Engineer: The target is a Cupin 2 conserved barrel domain-containing protein from Streptomyces mangrovisoli: MPKVSKLTASRVQQFGPVTDRREDMDGYTVEFVSFAADADLDGPLQALPGGQCPCPHWGYVFAGHVRFVFDDHEEVYETGDAFYTPPGHRPYVDAGTELLQFSPTEQLAELEQAIAKWMSQQQDG

The starting binder is a nanobody: QVQLVETGGGLVQAGGSLRLSCAASGSTDSIYAMGWFRQAPGKEREFVATIYWVDGITYYADSVKGRFTISRDNGKNMVYLQMHSLKPEDTAIYYCAARVLFLFFYREEYNYWGQGTQVTVSS

Predicted structure:
Amino acid sequence: MPKVSKLTASRVQQFGPVTDRREDMDGYTVEFVSFAADADLDGPLQALPGGQCPCPHWGYVFAGHVRFVFDDHEEVYETGDAFYTPPGHRPYVDAGTELLQFSPTEQLAELEQAIAKWMSQQQDG
Amino acid sequence: QVQLVETGGGLVQAGGSLRLSCAASGSTDSIYAMGWFRQAPGKEREFVATIYWVDGITYYADSVKGRFTISRDNGKNMVYLQMHSLKPEDTAIYYCAARVLFLFFYREEYNYWGQGTQVTVSS
Repeated sequence: MPKVSKLTASRVQQFGPVTDRREDMDGYTVEFVSFAADADLDGPLQALPGGQCPCPHWGYVFAGHVRFVFDDHEEVYETGDAFYTPPGHRPYVDAGTELLQFSPTEQLAELEQAIAKWMSQQQDG
Repeated sequence: QVQLVETGGGLVQAGGSLRLSCAASGSTDSIYAMGWFRQAPGKEREFVATIYWVDGITYYADSVKGRFTISRDNGKNMVYLQMHSLKPEDTAIYYCAARVLFLFFYREEYNYWGQGTQVTVSS
């Protein structure tokens, strides 16, 4: 597919106040993400060394604020910013944020598989 | 966004067998585990079995180990519970449940539940 829009994305996930609309394009996964509430990845990132996301992102903020926390600094991106977020971050997203991000499909899949595998090793009880 | 439908319940004599099926539909590509729970009248819902997609790891409640087997259809959104050596104590409504991985709104609990199917084991 040479392009994707919010309403044409083939994979749509909505869980509570967060909606993710994504498409795989030429080795990158394109995501339009809407946040109706504050959100973070602190829970699932427990599966990873240092509790940090290893997947880089390139994106644009249509509205709102996102903060990426690194070991020794943080970056805040807001409405109108195009951004690059290198590996080693923790995201904190404010309610009302609408963003677009591109991630290498293989690295995103590896992240998700690592989290799922870690979860499978927690005892159900 | 995910719908779960159980089938295969019914009446069976003690010592008998049943196979329950659960079909998942909707936004199923984020499901990373599915499982079975049961609830007898007047009791709390209890865990029966779970299976994880990424590695096929299974877990069972002690009360069903060796008698029940959870399995999945490869590449399909189907989960099965094969029940053998059924006892009257296995009588319950059996529920299928699914856990989804959704990174920005992470929850550790089962997110979706079916309506349940009745299993009755007569003596």

How does it sit?

Analyst: Every structure and effect here comes from computational prediction, with nothing measured in a lab. Numbering is sequential along each chain, not by an antibody scheme.

In CDR3, binder Phe102 lies against target Gln13, Phe15, Val18 and Asp20, with binder Phe104 on a nearby hydrophobic patch. CDR1 reaches target Val12 and Gln13, and joins CDR2 along the target helix carrying Ala116, Met119 and Ser120.

Engineer: Binder Phe104 touches target Phe35, Leu41 and Pro91. Estimate whether p.Phe104Trp improves, impairs or maintains binding.

Analyst: It likely improves it, and this variant becomes the parent, the design that further mutations build on. Tryptophan keeps those contacts and adds target Val18, Ala39, Asp40 and Val93. Its larger ring probably fills this mostly nonpolar patch more completely.

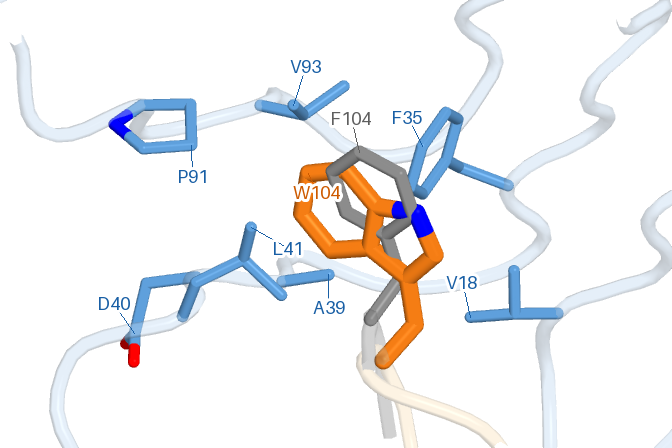
The p.Phe104Trp site with target Val18, Phe35, Leu41, Pro91 and Val93, showing the old side chain in gray, the new in orange and target residues in blue. Only one of the repeated predictions is pictured each time, with dashes for its possible hydrogen bonds; a bond that most other predictions lack is treated as absent in the text.

Engineer: Binder Trp104 occupies that patch, while binder Leu101 touches target Glu112 and makes a backbone hydrogen bond to target Gln13. Can p.Leu101Phe/p.Trp104Leu be regarded as beneficial?

Analyst: No, it is predicted to be highly detrimental. No reliable binding arrangement emerges. Losing the large ring is a plausible cause, but this round cannot separate the mutations.

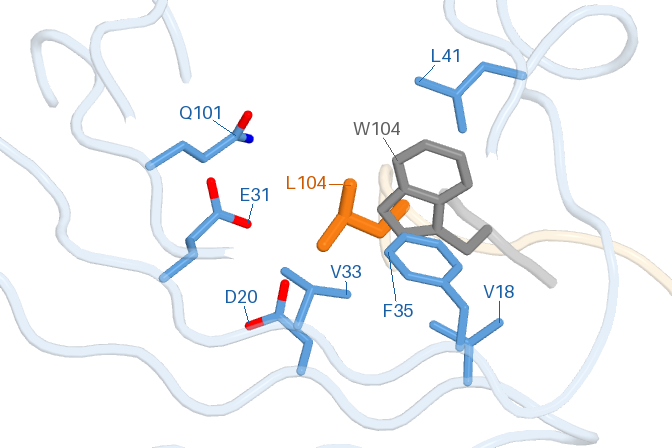
The p.Trp104Leu site, overlaid on the parent's pose, with target Val18, Phe35 and Leu41.

Engineer: Binder Tyr32 rests on target Ala116 and Met119. What's the binding outcome of p.Tyr32Trp?

Analyst: A large predicted reduction. Tryptophan keeps both partners and adds target Ser120, so the contacts don't explain the loss. Its bulk may sit awkwardly against the helix.

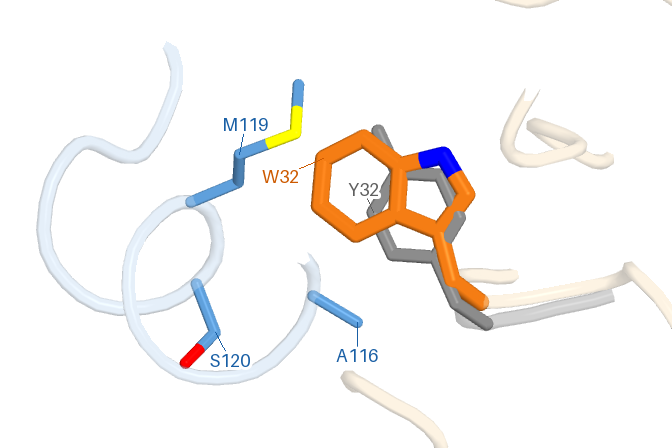
The p.Tyr32Trp site with target Ala116, Met119 and Ser120.

Engineer: Back to binder Trp104, on the patch around target Phe35 and Leu41. Would p.Trp104Ala bind less well than the parent?

Analyst: Yes, far less well in the prediction, which cannot place the binder with confidence. A methyl group presumably leaves the patch uncovered, suggesting that tryptophan is an anchor.

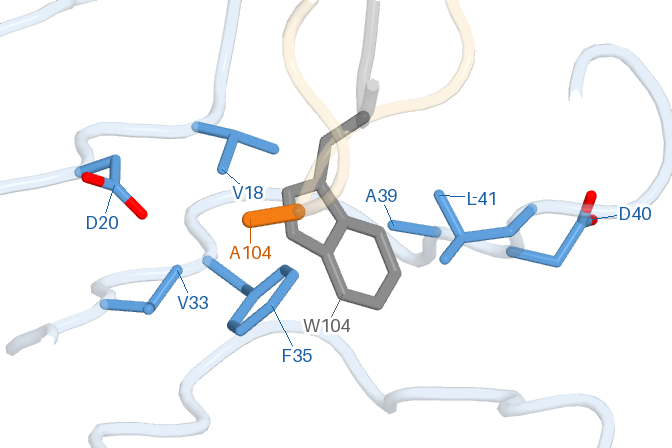
The p.Trp104Ala site with target Val18, Phe35 and Leu41.

Engineer: Binder Asp29 forms a salt bridge with target Arg11, and binder Asp55 hydrogen-bonds to target Ser120. If the parent acquires p.Asp29Glu/p.Asp55Tyr, which way does binding move?

Analyst: Sharply downward, most likely, with no dependable pose to inspect. Glutamate keeps the charge but lengthens the reach, while tyrosine replaces a compact hydrogen-bond acceptor with a bulky ring. Either could be responsible.

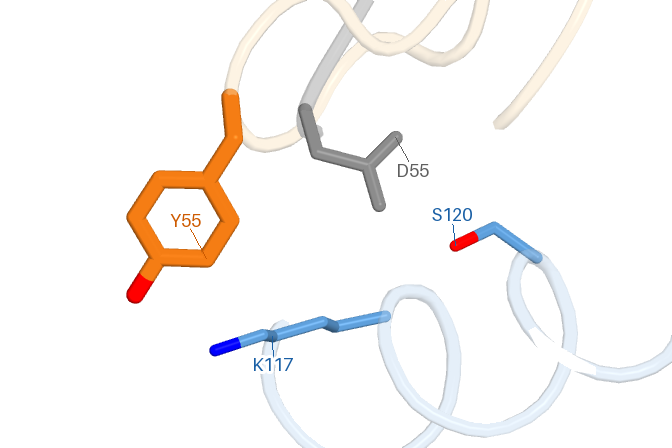
The p.Asp55Tyr site with target Lys117 and Ser120.

Engineer: Binder Leu101 still has its contact with target Glu112 and backbone bond to target Gln13. Does p.Leu101Pro weaken or strengthen binding?

Analyst: It greatly weakens predicted binding and leaves the pose uncertain. Proline lacks an amide hydrogen and restricts the backbone, so it may distort CDR3.

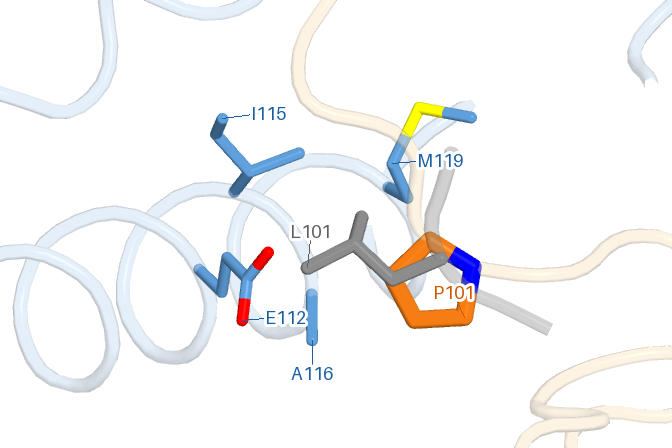
The p.Leu101Pro site with target Glu112, Ile115, Ala116 and Met119.

Engineer: Binder Trp53, in CDR2, has no consistent contact with the target. Estimate the effect of p.Trp53Leu.

Analyst: It likely improves binding, and it is carried forward. Leucine makes no lasting contact either, so the interface offers no direct explanation. A smaller side chain might help the loop settle.

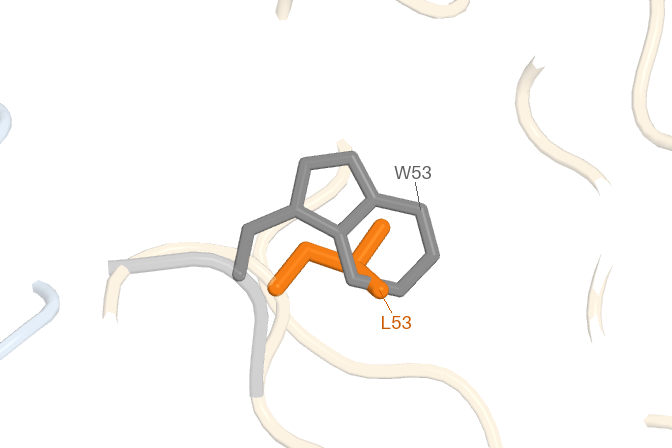
The p.Trp53Leu site, with no target residue near enough to draw.

Engineer: Binder Tyr110 only grazes target Asp124. Can p.Tyr110Phe be considered beneficial?

Analyst: No, it is predicted to be inconsequential, so the parent keeps tyrosine. Phenylalanine has no persistent target contact, which suggests the hydroxyl contributes little here.

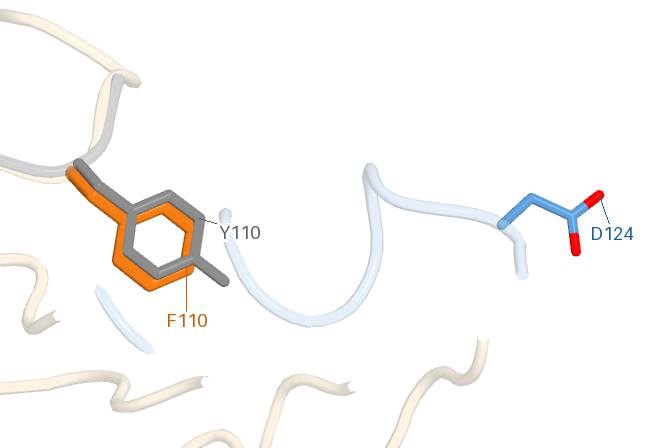
The p.Tyr110Phe site with target Asp124.

Engineer: Binder Phe102 lies across target Gln13, Phe15, Val18 and Asp20. What's the outcome of p.Phe102His?

Analyst: A large reduction in computed binding. Histidine keeps target Phe15 and hydrogen-bonds to target Asp20, but loses the other partners. The new bond apparently cannot replace a nonpolar ring's fit against these strands.

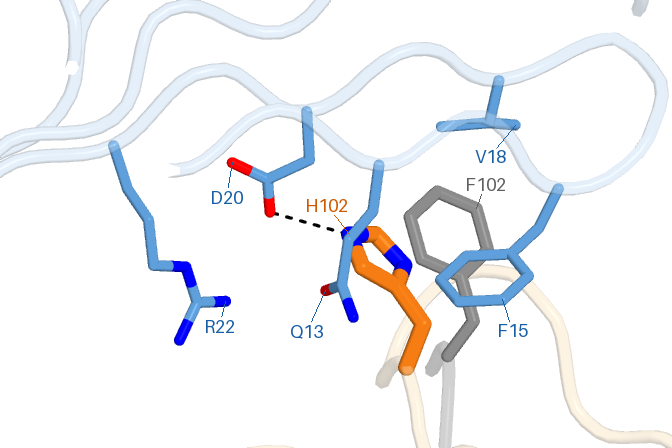
The p.Phe102His site with target Gln13, Phe15, Val18 and Asp20.

Engineer: Binder Phe105 covers target Phe15, Gly16 and Pro17, and binder Tyr106 meets target Gly43, Pro44 and Met119. Would p.Phe105Tyr/p.Tyr106Leu bind less well than the parent?

Analyst: No, it is expected to bind better, and it becomes the parent. Binder Tyr105 keeps the same partners, binder Leu106 retains only target Met119, and binder Tyr59 picks up target Gln123. Leucine may suit the flexible methionine, or the added hydroxyl may suit an exposed edge, but neither mutation can be credited alone.

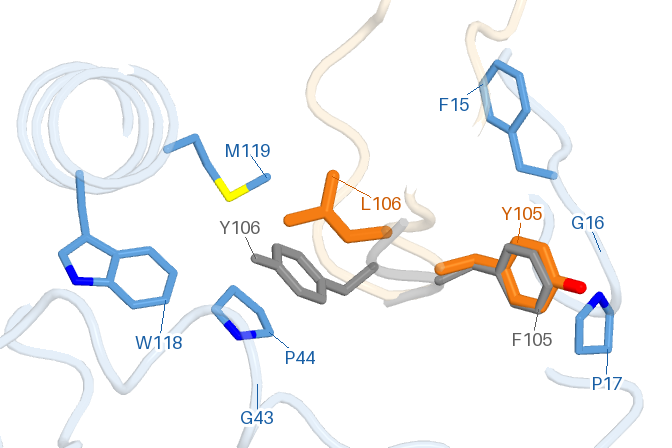
The p.Phe105Tyr/p.Tyr106Leu sites with target Phe15, Gly16, Pro17, Pro44 and Met119.

Engineer: Binder Tyr52 touches target Ser120, and binder Leu106 touches target Met119. Supposing the parent acquires p.Tyr52Ile/p.Leu106Ile, where does binding go?

Analyst: Far downward, most likely. Both contacts survive and binder Ile106 adds target Pro44, but binder Asp55 loses its bond to target Ser120, and binder Tyr59 leaves target Gln123. CDR2 may shift along the helix, though either mutation could contribute.

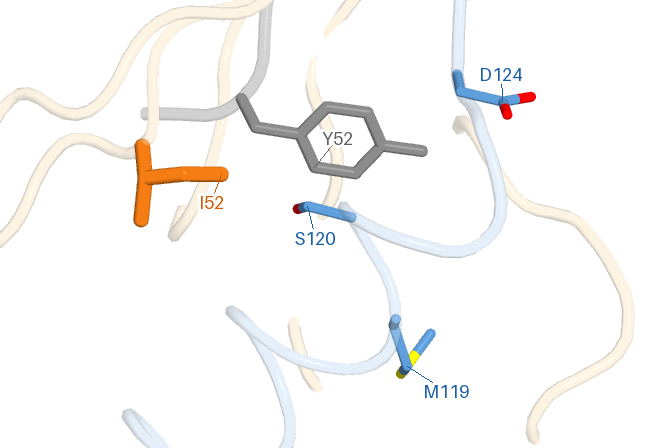
The p.Tyr52Ile site with target Met119, Ser120 and Asp124.

Engineer: With binder Tyr52 on target Ser120 and binder Glu108 making no regular contact, does p.Tyr52Leu/p.Glu108Ile weaken or strengthen binding?

Analyst: It weakens modelled binding severely. Leucine still meets target Ser120 and isoleucine reaches target Met119, but binder Val54 leaves target Ala116 and Lys117, and binder Asp55 again loses its bond. The tyrosine ring may brace CDR2, although neither round changes it alone.

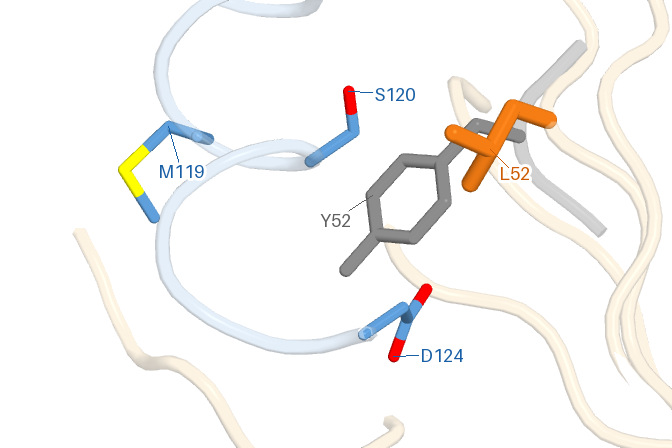
The p.Tyr52Leu site with target Met119, Ser120 and Asp124.

Engineer: Binder Val100 sits against target Phe15. Estimate whether p.Val100Thr improves, impairs or maintains binding.

Analyst: It likely impairs it. Threonine only skims that ring, despite contacts gained elsewhere in CDR3. Exchanging a methyl for a hydroxyl probably makes a poorer partner for an aromatic surface.

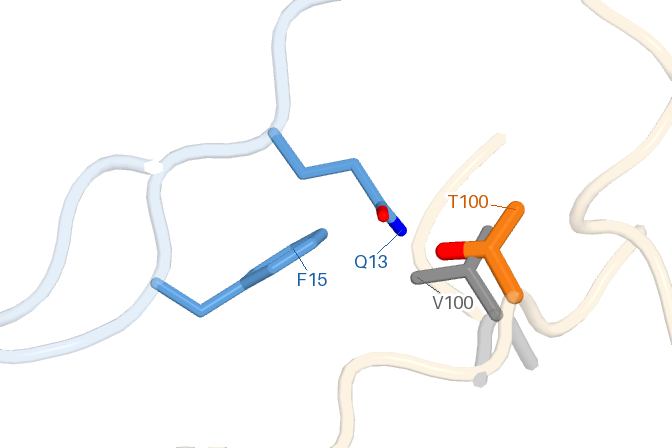
The p.Val100Thr site with target Gln13 and Phe15.

Engineer: Binder Thr50 just brushes target Asp124, as binder Ile57 does target Ser120. Can p.Thr50Asp/p.Ile57Val be regarded as beneficial?

Analyst: No, it is predicted to be detrimental. Neither new residue holds a target contact. The added negative charge might repel target Asp124, though the shorter valine could also matter.

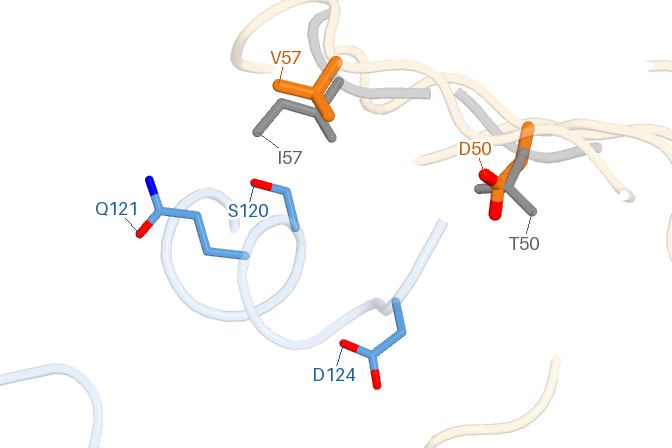
The p.Thr50Asp/p.Ile57Val sites with target Ser120, Gln121 and Asp124.

Engineer: Binder Phe102 still spans target Gln13, Phe15, Val18 and Asp20. What's the binding outcome of p.Phe102Trp?

Analyst: A steep predicted reduction. Tryptophan retains all those partners and adds target Thr19, so lost contacts are not the explanation. The site may accept the larger ring only with strain.

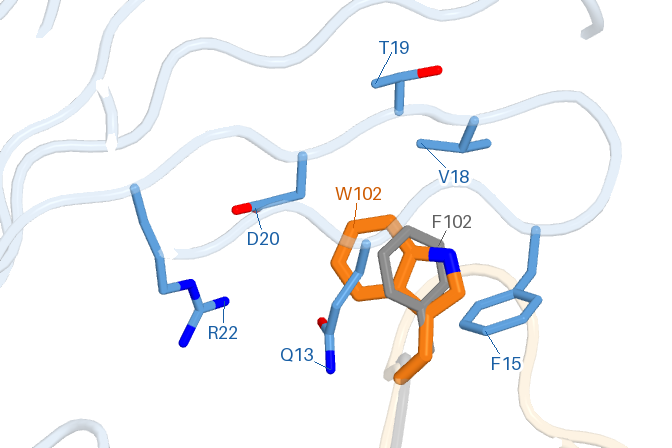
The p.Phe102Trp site with target Gln13, Phe15, Val18, Thr19 and Asp20.

Engineer: Take that same phenylalanine on the target's strands. Would p.Phe102Glu bind less well than the parent?

Analyst: Yes, much less well by prediction. Glutamate keeps its packing only with target Phe15 and brings a negative charge close to target Asp20. Repulsion probably compounds the loss of nonpolar surface.

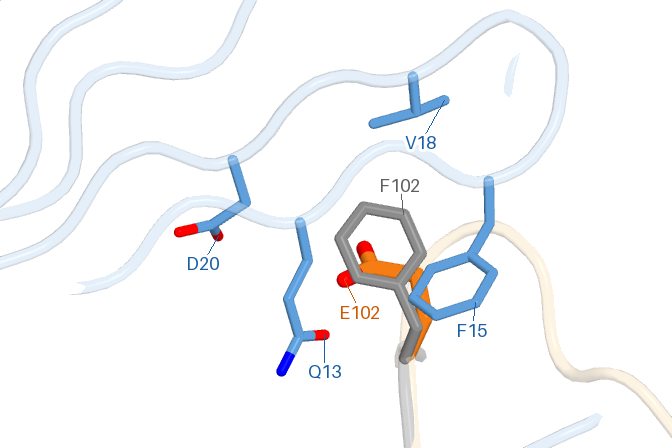
The p.Phe102Glu site with target Gln13, Phe15, Val18 and Asp20.

Engineer: Binder Tyr32 contacts target Ala116 and Met119, and binder Leu101 contacts target Glu112. If the parent takes on p.Tyr32Ile/p.Leu101His, which way does binding move?

Analyst: Strongly downward, most likely. Both positions keep their partners, while binder Leu103 loses target Ile115. The fit against the helix may suffer, but the contacts explain little and single out neither mutation.

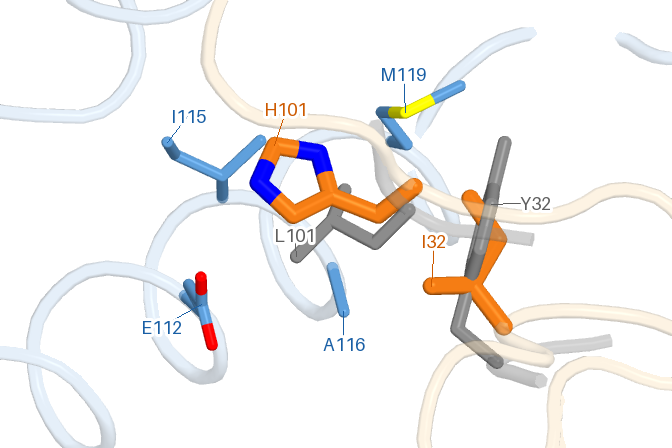
The p.Tyr32Ile/p.Leu101His sites with target Glu112, Ile115, Ala116 and Met119.

Engineer: Binder Asn111 leans on target Phe15. Does p.Asn111Leu weaken or strengthen binding?

Analyst: It weakens predicted binding. Leucine still touches that ring and binder Leu106 gains target Pro44, so the contacts leave the drop unexplained. Asparagine's polar amide may help shape the loop.

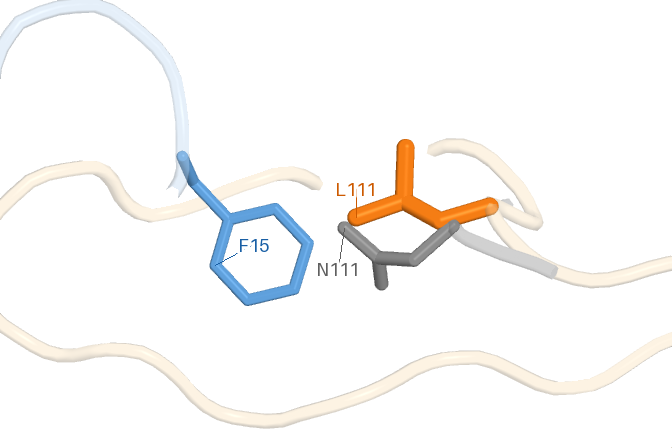
The p.Asn111Leu site with target Phe15.

Engineer: Which design comes out best overall?

Analyst: The one carrying p.Trp53Leu/p.Phe104Trp/p.Phe105Tyr/p.Tyr106Leu. It is predicted to bind far better than the start, with a confidently modelled interface: QVQLVETGGGLVQAGGSLRLSCAASGSTDSIYAMGWFRQAPGKEREFVATIYLVDGITYYADSVKGRFTISRDNGKNMVYLQMHSLKPEDTAIYYCAARVLFLWYLREEYNYWGQGTQVTVSS

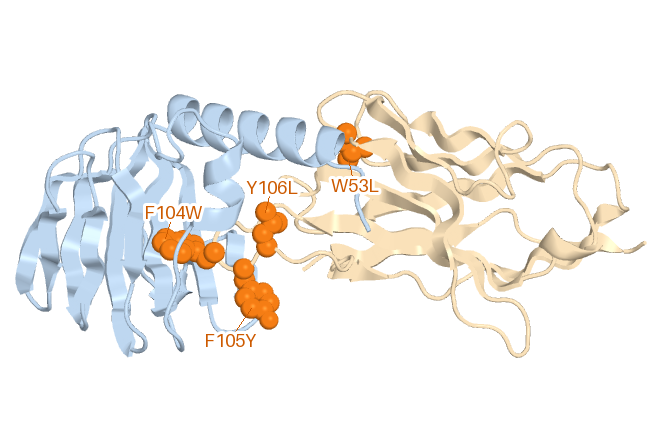
The whole final complex, with the target in pale blue, the binder in pale orange and side chains that differ from the start as orange spheres.

Engineer: So what does this target want from a binder?

Analyst: The predictions favor a hydrophobic CDR3 with rings sized to their sites. Binder position 104 does best with tryptophan over target Val18, Phe35, Leu41, Pro91 and Val93. Binder position 102 prefers phenylalanine to the larger, more polar or acidic replacements tried. Around target Phe15, keep binder Val100 and Asn111, and take binder Tyr105 and Leu106 as a pair.

Along the target helix, the predictions favor retaining binder Tyr32, Tyr52, Asp55 and Leu101, though the evidence for positions 52 and 55 comes only from combined mutations. Leucine is preferred to tryptophan at binder position 53 despite lacking a stable contact, and binder position 110 tolerates losing its hydroxyl.

They argue against shrinking binder Trp104, putting proline at binder position 101, and placing negative charge beside target Asp20 or, less certainly, target Asp124. Avoid adding bulk just to gain contacts: tryptophan touches more of the target at binder positions 32, 102 and 104, yet improves predicted binding only at 104.